# A nanobody against the curli-like chaperone CsgH

The target was CsgH, a curli-like amyloid fiber formation chaperone from an unclassified Caballeronia: MIAFSDVAVSFDVTSANGSIRVVPYVVSVYDTGLDYDLHVLKSGASGTSNVSQSGSLHLRGGESRAVSTLAVSSAKGEACKVSITLMQAGRVIRTVSTDCGTGSAYQATR

The starting binder was a 117-residue nanobody (VHH): QWQLVESGGGLVQAGGSLRLSCTASGFTGGFIYSGWYRQTAGNEREWVAFIINTGATRYADSVKGRFTISRDNAKNTVYLQMNSLKPEDTAVYYCAAKDNGARTKSWGQGTPVTVSS

The predicted pose of the binder on its target:
């Protein structure tokens, strides 16, 4: 069983043209297999949206792997949160979350 | 675009110590992964040590107990403290990193280390 500190997560969140693109990356200290649940929750004046995906990864130790790519629509001022839960043999290893809404508006400005 | 710059290599006698540094220039976002590899002529690049953004580390068996990887996030720098050096540690040492957006993994040009008996 891999320990929670042996797995790191980061998120690549970008926005352009009314769309938010989210790619979670995972790296493990050890060669391992992991299952994941990925959720994107958006909410704002037009309502709430929850997009989810699940699957499996096989990682070599030190390898950073893109988990999936999610694209969701965006609107100004819309709240957005992405969460990934990593599991092994049915047990939760880590849950990591980040904001994907407000910062996207600043990043996409030209 | 950002680059990794290795430094700290040189010539040292067996039993000695060196500290390698790897600094990311042109980028300040932090790294999900930072690592050191080494390569001798005619061989494939060998992983030596890495550290992930949780602080967890892993070492190749050949260097455990002698080498220590660490990072200074404020300086965007990763270090490899190499103690009790052996002639078998002679190699060109390369730094690699992947940023928190995990878009690119880069290698530096390497820093040569020679350990004489």
């Amino acid at each position: 069983m891999i320990a929670f500190s042996d797995v790191a997560v980061s998120f690549d969140v970008t926005s352009a043209n009314g769309s938010i693109r989210v790619v979670p990356y995972v790296v493990s200290v050890y060669d391992t297999g992991l299952d994941y649940d990925l959720h994107v929750l958006k909410s704002g004046a037009s309502g709430t949206s929850n997009v989810s995906q699940s699957g499996s990864l096989h990682l070599r130790g030190g390898e950073s792997r893109a988990v999936s790519t999610l694209a969701v629509s965006s609107a100004k001022g819309e709240a957005c949160k992405v969460s990934i839960t990593l599991m092994q043999a049915g047990r939760v290893i880590r849950t990591v979350s980040t904001d994907c809404g407000t910062g996207s508006a600043y990043q996409a400005t030209r | 675009q950002w680059q990794l710059v290795e430094s700290g290599g040189g010539l040292v006698q067996a039993g000695g110590s060196l500290r390698l540094s790897c600094t990311a220039s042109g980028f300040t976002g932090g790294f999900i992964y930072s690592g050191w590899y080494r390569q001798t002529a005619g061989n494939e690049r060998e992983w030596v040590a890495f550290i992930i953004n949780t602080g967890a580390t892993r070492y190749a068996d050949s260097v455990k107990g002698r080498f220590t990887i660490s990072r200074d996030n404020a300086k965007n720098t990763v270090y490899l403290q190499m103690n009790s050096l052996k002639p078998e540690d002679t190699a060109v040492y390369y730094c690699a990193a992947k940023d928190n957006g995990a878009r690119t993994k880069s290698w530096g040009q390497g820093t040569p280390v020679t350990v004489s008996s």

The site lay across the target strands carrying Val7 to Asp12 and Tyr25 to Ser28, bordered by helical Ser5 and Asp6 and by loops around Val29 and Gly62. Numbering is sequential along each chain and follows no antibody scheme. All structures and outcomes here were computed, not measured.

## The CDR3 loop

The first edit, G101L, put a side chain on binder Gly101, which grazed target Ser10, Phe11, Asp12 and Tyr25. The variant lost predicted affinity relative to the start and could not be placed reliably on the target. Leucine may have lacked room, or the loop may have needed glycine's backbone freedom.

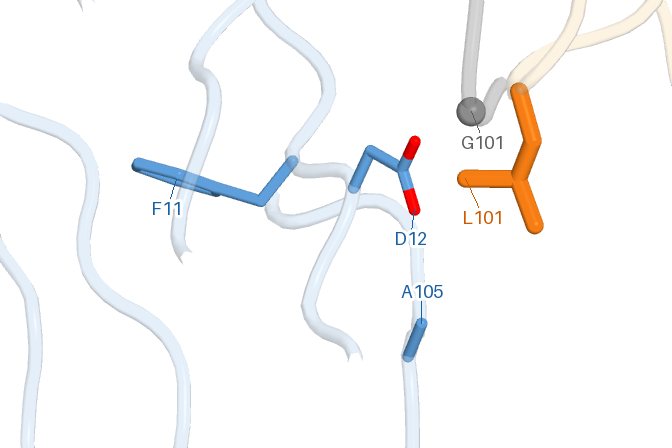
G101L near target Phe11, Asp12 and Ala105, with the old residue gray, the new one orange and the target's residues blue. Only one of the repeated predictions is pictured each time, with dashes for its possible hydrogen bonds; the discussion ignores those that don't recur across predictions.

Next door, A102Y enlarged binder Ala102, whose methyl group rested on target Tyr25. Modelled binding moved downward. No dependable pose emerged, so crowding by the new ring is only a guess.

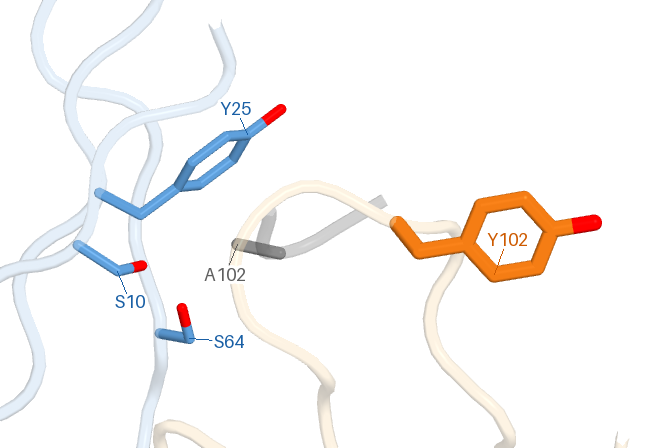
A102Y laid onto the earlier design's pose, with target Ser10, Tyr25 and Ser64.

A102I offered target Tyr25 a branched aliphatic group in place of the same methyl. In the prediction this variant behaved as a poorer binder, again with an uncertain pose. Since aromatic and aliphatic replacements both cost something, size seemed the likely problem. The start remained the best design so far.

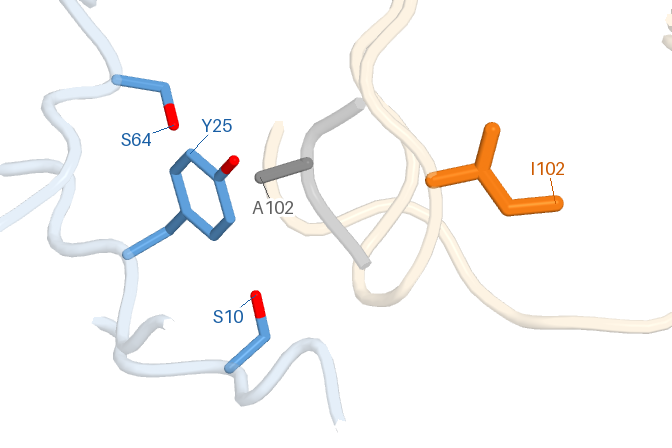
A102I laid onto the earlier design's pose, with target Ser10, Tyr25 and Ser64.

## The Ser5 edge and the surface facing CDR1

T54N changed binder Thr54 in CDR2, which hydrogen-bonded to the backbone of target Ser5 and packed against Ser5 and Ala8. With asparagine in place, the nanobody was predicted to bind far worse, and its placement became unreliable. Threonine holds a hydroxyl and a methyl close to the backbone, and a longer amide probably could not do both jobs.

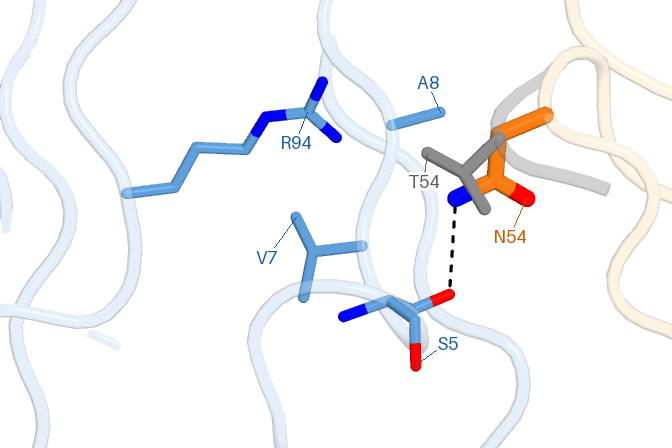
T54N with target Ser5, Val7, Ala8 and Arg94.

In CDR1, Y33L replaced binder Tyr33, which lay against target Gly62. Versus the best design so far, this variant was the stronger predicted binder, and it was carried forward. Leu33 kept the Gly62 contact, while binder Arg103 stopped packing against target Asp12. Leucine may fit beside the glycine more comfortably than a ring, but the contacts did not explain the gain.

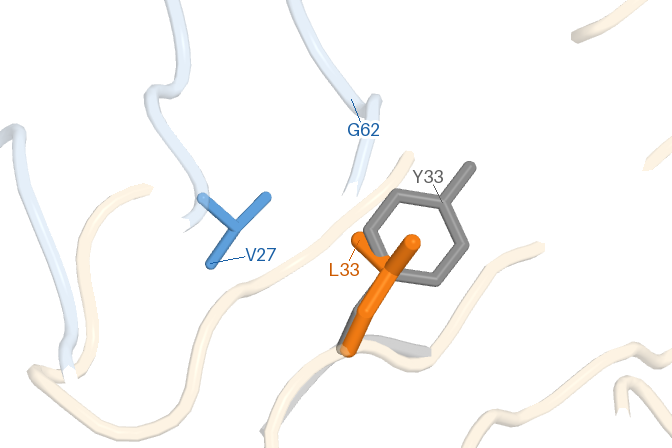
Y33L with target Val27 and Gly62.

T54I kept the branching of binder Thr54, which sat on target Ser5 and Ala8, but removed the hydroxyl available to the Ser5 backbone. The variant lost a great deal of predicted affinity and had no trustworthy pose. Branching alone was apparently insufficient, whether because isoleucine cannot make a side-chain hydrogen bond or because it is bulkier.

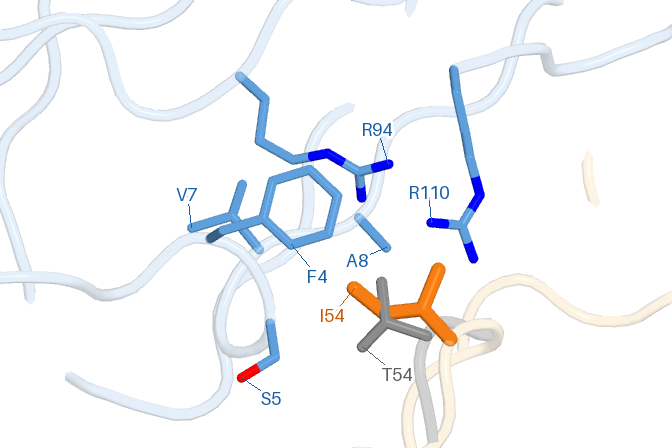
T54I with target Phe4, Ser5, Val7, Ala8, Arg94 and Arg110.

I32L+K98Q changed binder Ile32, which covered target Ala8, Val9, Ser10 and Val27, and binder Lys98, which leaned on target Ser64. Computed binding moved upward, and both edits were kept. Leu32 covered the same residues, while Gln98 now hydrogen-bonded to Ser64. A neutral amide is a natural partner for a serine hydroxyl, but leucine may also have fitted the strands better, and neither edit was tested alone.

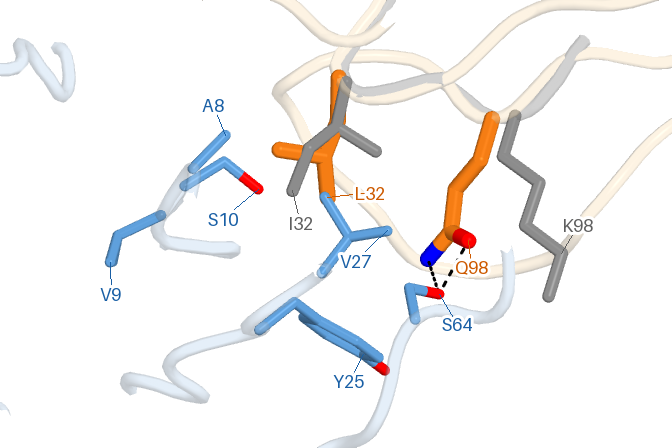
I32L+K98Q with target Ala8, Val9, Ser10, Tyr25, Val27 and Ser64.

## The Asp12 and Tyr25 patch and the middle of CDR2

R103P replaced binder Arg103, which in the model of this design again lay against target Asp12. The variant behaved in the prediction much like the best design so far and was not adopted. Pro103 packed against target Tyr25 instead, so one modest contact may have substituted for another.

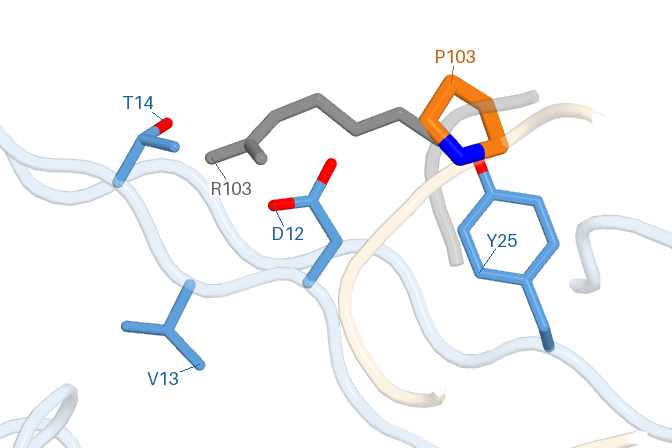
R103P with target Asp12, Val13, Thr14 and Tyr25.

A102Y was then tried on the current background, where binder Ala102 still touched target Tyr25. With tyrosine in place, the nanobody was expected to bind worse. This time there was a pose to inspect, in which Tyr102 had left Tyr25 and only brushed target Asp12 and Tyr106. That suggested the ring could not occupy the space the methyl had used.

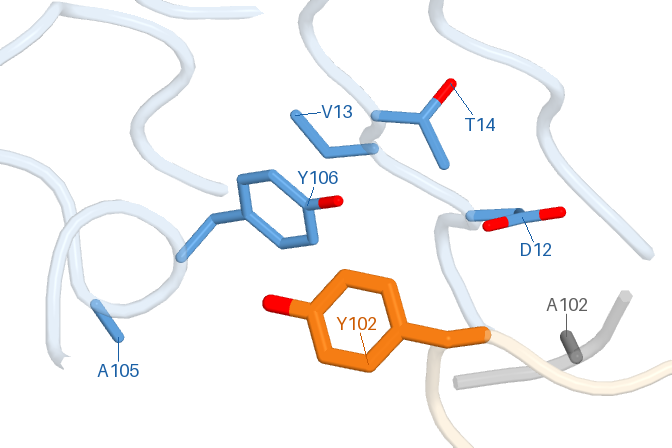
A102Y with the old binder laid onto the new pose, near target Asp12, Val13, Thr14, Ala105 and Tyr106.

N53A shortened binder Asn53, which made glancing contact with target Ala8 and Val9. Against the best design so far, the variant was computed to be the stronger binder, and the edit was retained. Ala53 merely skimmed Ala8, so no new contact accounted for the result. Perhaps it helped to remove a polar amide that lacked a good partner beside nonpolar target residues.

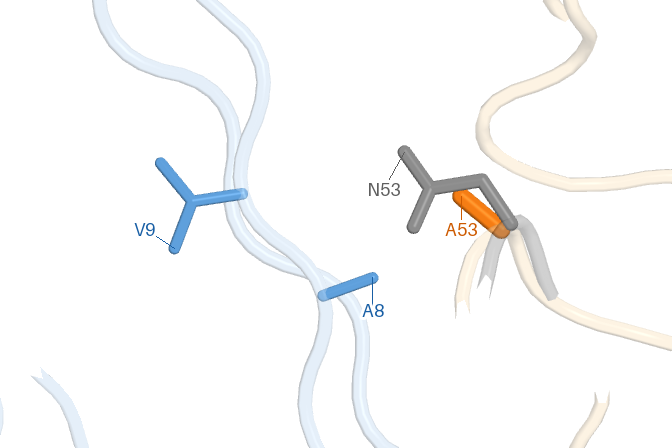
N53A with target Ala8 and Val9.

I52F+R103L altered two loops. Binder Ile52 nestled among target Asp6, Val7, Ala8, Val27 and Val29. Binder Arg103 now formed a salt bridge with target Asp12 and both packed against and hydrogen-bonded to Tyr25, close to the like charge of target Arg21. The variant suffered a large loss of predicted affinity and could not be positioned with confidence. I would suspect the phenyl ring of overfilling a snug, largely hydrophobic site, since position 103 had tolerated proline, but the edits were not separated.

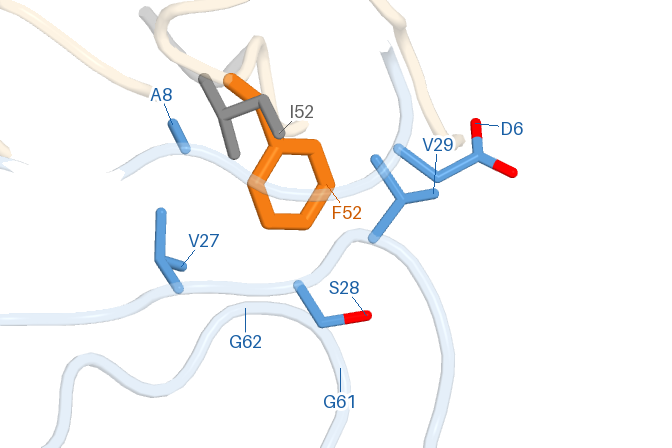
I52F laid onto the earlier design's pose, with target Asp6, Ala8, Val27, Val29 and Gly62.

R103P was repeated on its own, now removing an arginine engaged with both target Asp12 and Tyr25. Modelled binding moved neither clearly up nor down, and arginine stayed. Pro103 hardly reached Tyr25, and the backbone of binder Asn100 lost its hydrogen bond to target Ser10. The arginine's polar contacts were apparently worth little overall, perhaps offset by the cost of shedding water and by repulsion from target Arg21.

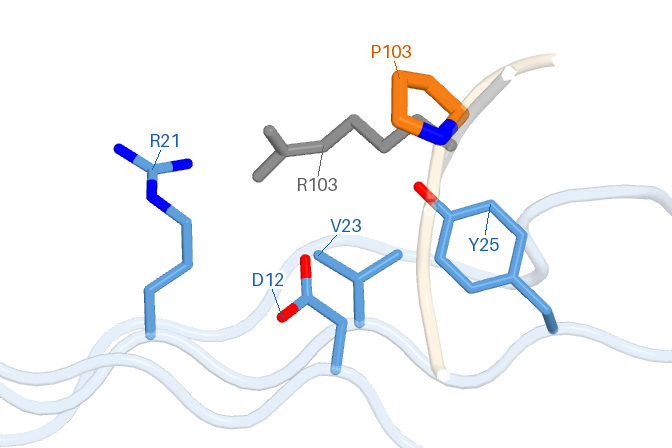
R103P with target Asp12, Arg21, Val23 and Tyr25.

## Around the rim of the strands

F27L+L33Y changed binder Phe27, which had no persistent target contact, and restored tyrosine in place of binder Leu33, then touching target Val27 and Gly62. The variant behaved as a weaker binder in the model. Tyr33 reached only Gly62, binder Leu32 lost target Val9, and binder Arg103 lost its hydrogen bond to target Tyr25. This agreed with the earlier preference for leucine over tyrosine at position 33, although F27L may have contributed.

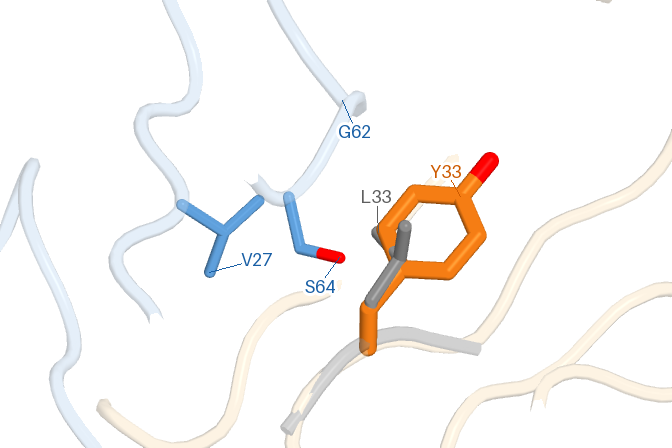
L33Y with target Val27, Gly62 and Ser64.

T54N came up again, with binder Thr54 still bonded to the backbone of target Ser5 and packed against Ser5 and Ala8. With this edit, the nanobody was predicted to bind worse. Asn54 hydrogen-bonded to the backbones of both target Ser5 and Val7, but the threonine's packing was gone. Binder Leu32 also lost target Val9 and Ser10, and binder Ile52 lost target Asp6. The amide seemed to find its partners at the expense of close fit nearby.

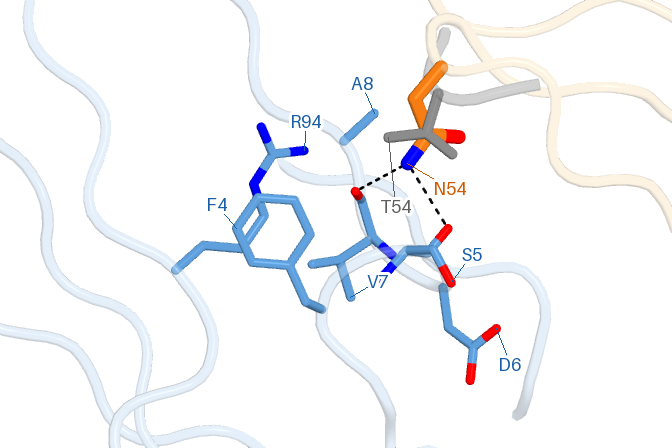
T54N with target Phe4, Ser5, Asp6, Val7, Ala8 and Arg94.

R103M put a long, uncharged side chain where binder Arg103 met target Asp12 and Tyr25. Versus the best design so far, it was predicted to be about equally good, and it was not kept. Met103 lay against target Ser10, Asp12 and Tyr25, and binder Asn100 gained a hydrogen bond to Ser10. These contacts may have balanced the missing salt bridge, again suggesting that charge was dispensable here.

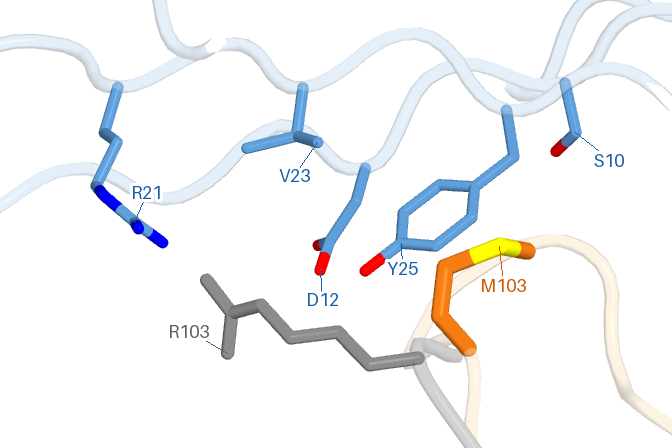
R103M with target Ser10, Asp12, Arg21, Val23 and Tyr25.

## The target's loops and the approach of CDR3

L33I+R58T changed binder Leu33, on target Val27 and Gly62, and binder Arg58, which packed against target Val29 and hydrogen-bonded to its backbone. Predicted affinity fell sharply. Ile33 kept the same partners and Thr58 still touched Val29, but the backbone hydrogen bond vanished, as did the one from binder Arg103 to target Tyr25. Threonine was probably too short to reach the Val29 backbone, though a cost from isoleucine's different branching could not be excluded.

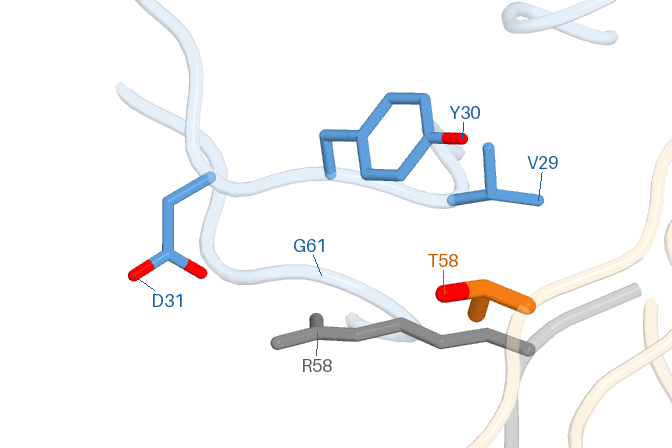
R58T with target Val29, Tyr30, Asp31 and Gly61.

F27Y+D99P changed binder Phe27 and Asp99, neither of which touched the target consistently. Computed binding moved upward, and both edits were carried forward. The new residues made no lasting contact either. However, the backbone hydrogen bond to target Ser10 passed from binder Asn100 to Gly101, and binder Arg103 lost its hydrogen bond to target Tyr25. Proline may have settled CDR3 into a favorable shape, or tyrosine may have supported CDR1, so the credit belongs to the pair.

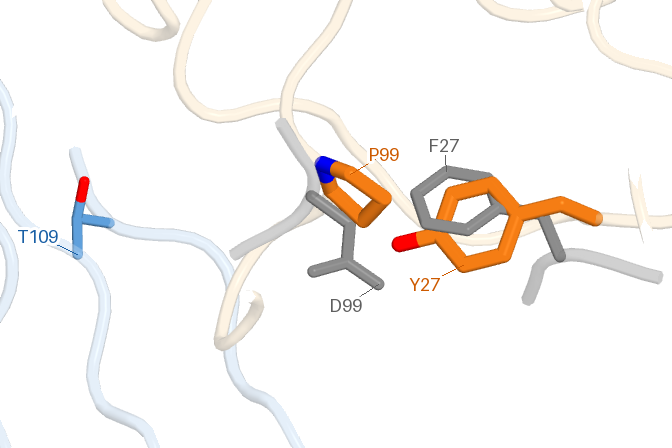
F27Y+D99P with target Thr109.

L33R+N100L replaced binder Leu33, now resting on target Gly62 alone, and binder Asn100, which lay against target Ser10. In the model the variant behaved about like the best design so far, and neither edit was kept. Arg33 hydrogen-bonded to the Gly62 backbone, packed against target Glu63 and Ser64, and formed a salt bridge with Glu63. Leu100 touched target Ser10, Tyr106 and Ala108. The extra contacts brought no net benefit, possibly because desolvating and ordering an arginine cost as much as they returned.

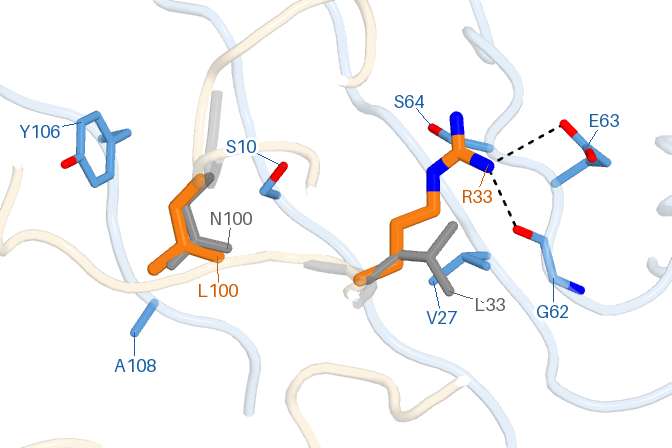
L33R+N100L with target Ser10, Gly62, Glu63, Ser64, Tyr106 and Ala108.

N100Y put an aromatic ring where binder Asn100 met target Ser10. With it in place, the nanobody was expected to bind about as well as before, and asparagine stayed. Tyr100 kept Ser10 and added target Tyr106, while binder Thr54 lost its packing against target Ala8. These changes may have cancelled, or position 100 may simply be permissive.

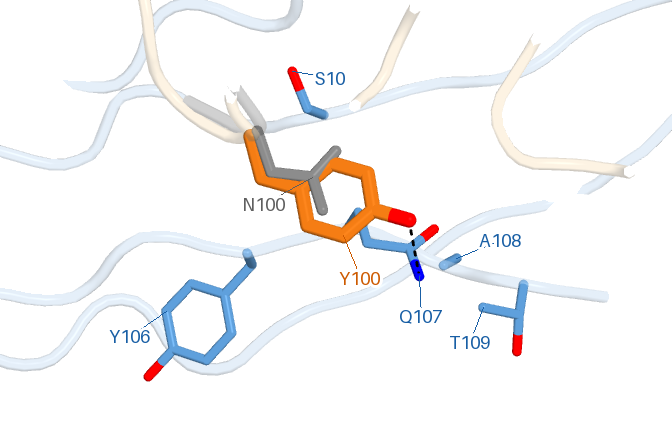
N100Y with target Ser10, Tyr106, Gln107, Ala108 and Thr109.

## The whole interface

The best design overall carried F27Y+I32L+Y33L+N53A+K98Q+D99P: QWQLVESGGGLVQAGGSLRLSCTASGYTGGFLLSGWYRQTAGNEREWVAFIIATGATRYADSVKGRFTISRDNAKNTVYLQMNSLKPEDTAVYYCAAQPNGARTKSWGQGTPVTVSS

It was predicted to bind far better than the start, and its interface was modelled with confidence.

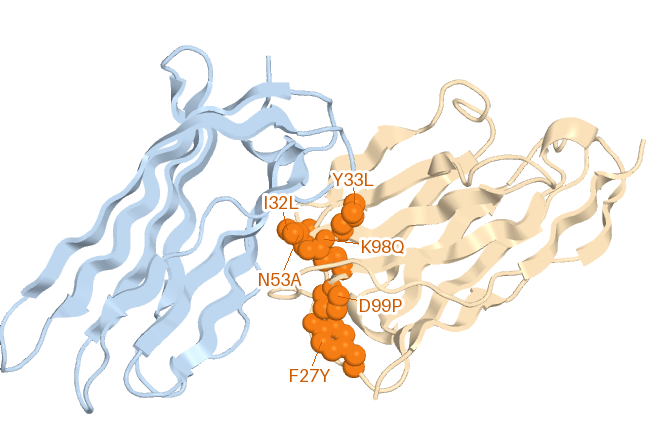
The final complex, with the target pale blue, the binder pale orange and the side chains that differ from the start as orange spheres.

Against this target, the predictions favored a hydrophobic center, with binder Leu32, Phe50 and Ile52 covering the surface around target Ala8, Val27 and Val29. Phe50 was never varied, and Leu32 arrived together with Gln98, whose amide bonded to target Ser64. Beside target Gly62, leucine was preferred to tyrosine at binder position 33, although arginine was tolerated in a paired edit.

Hydrogen bonds to the target's backbone flanked that center. Binder position 54 favored threonine, which could bond to target Ser5 while packing closely. At binder position 58, the long arginine reached the backbone of target Val29 and, in the final model, also packed against Tyr30 and formed a salt bridge with Asp31. Small residues were favored at binder positions 53, 101 and 102, and binder Tyr27 and Pro99 helped as a pair without steady target contact. Binder positions 100 and 103 accepted quite different side chains with little predicted effect.

The predictions argued against bulk at binder positions 101 and 102 and against asparagine or isoleucine at 54. Less certainly, because the edits came in pairs, they also argued against an aromatic ring at 52 and a short side chain at 58. They favored preserving the close fit over the strands above adding contacts at the rim.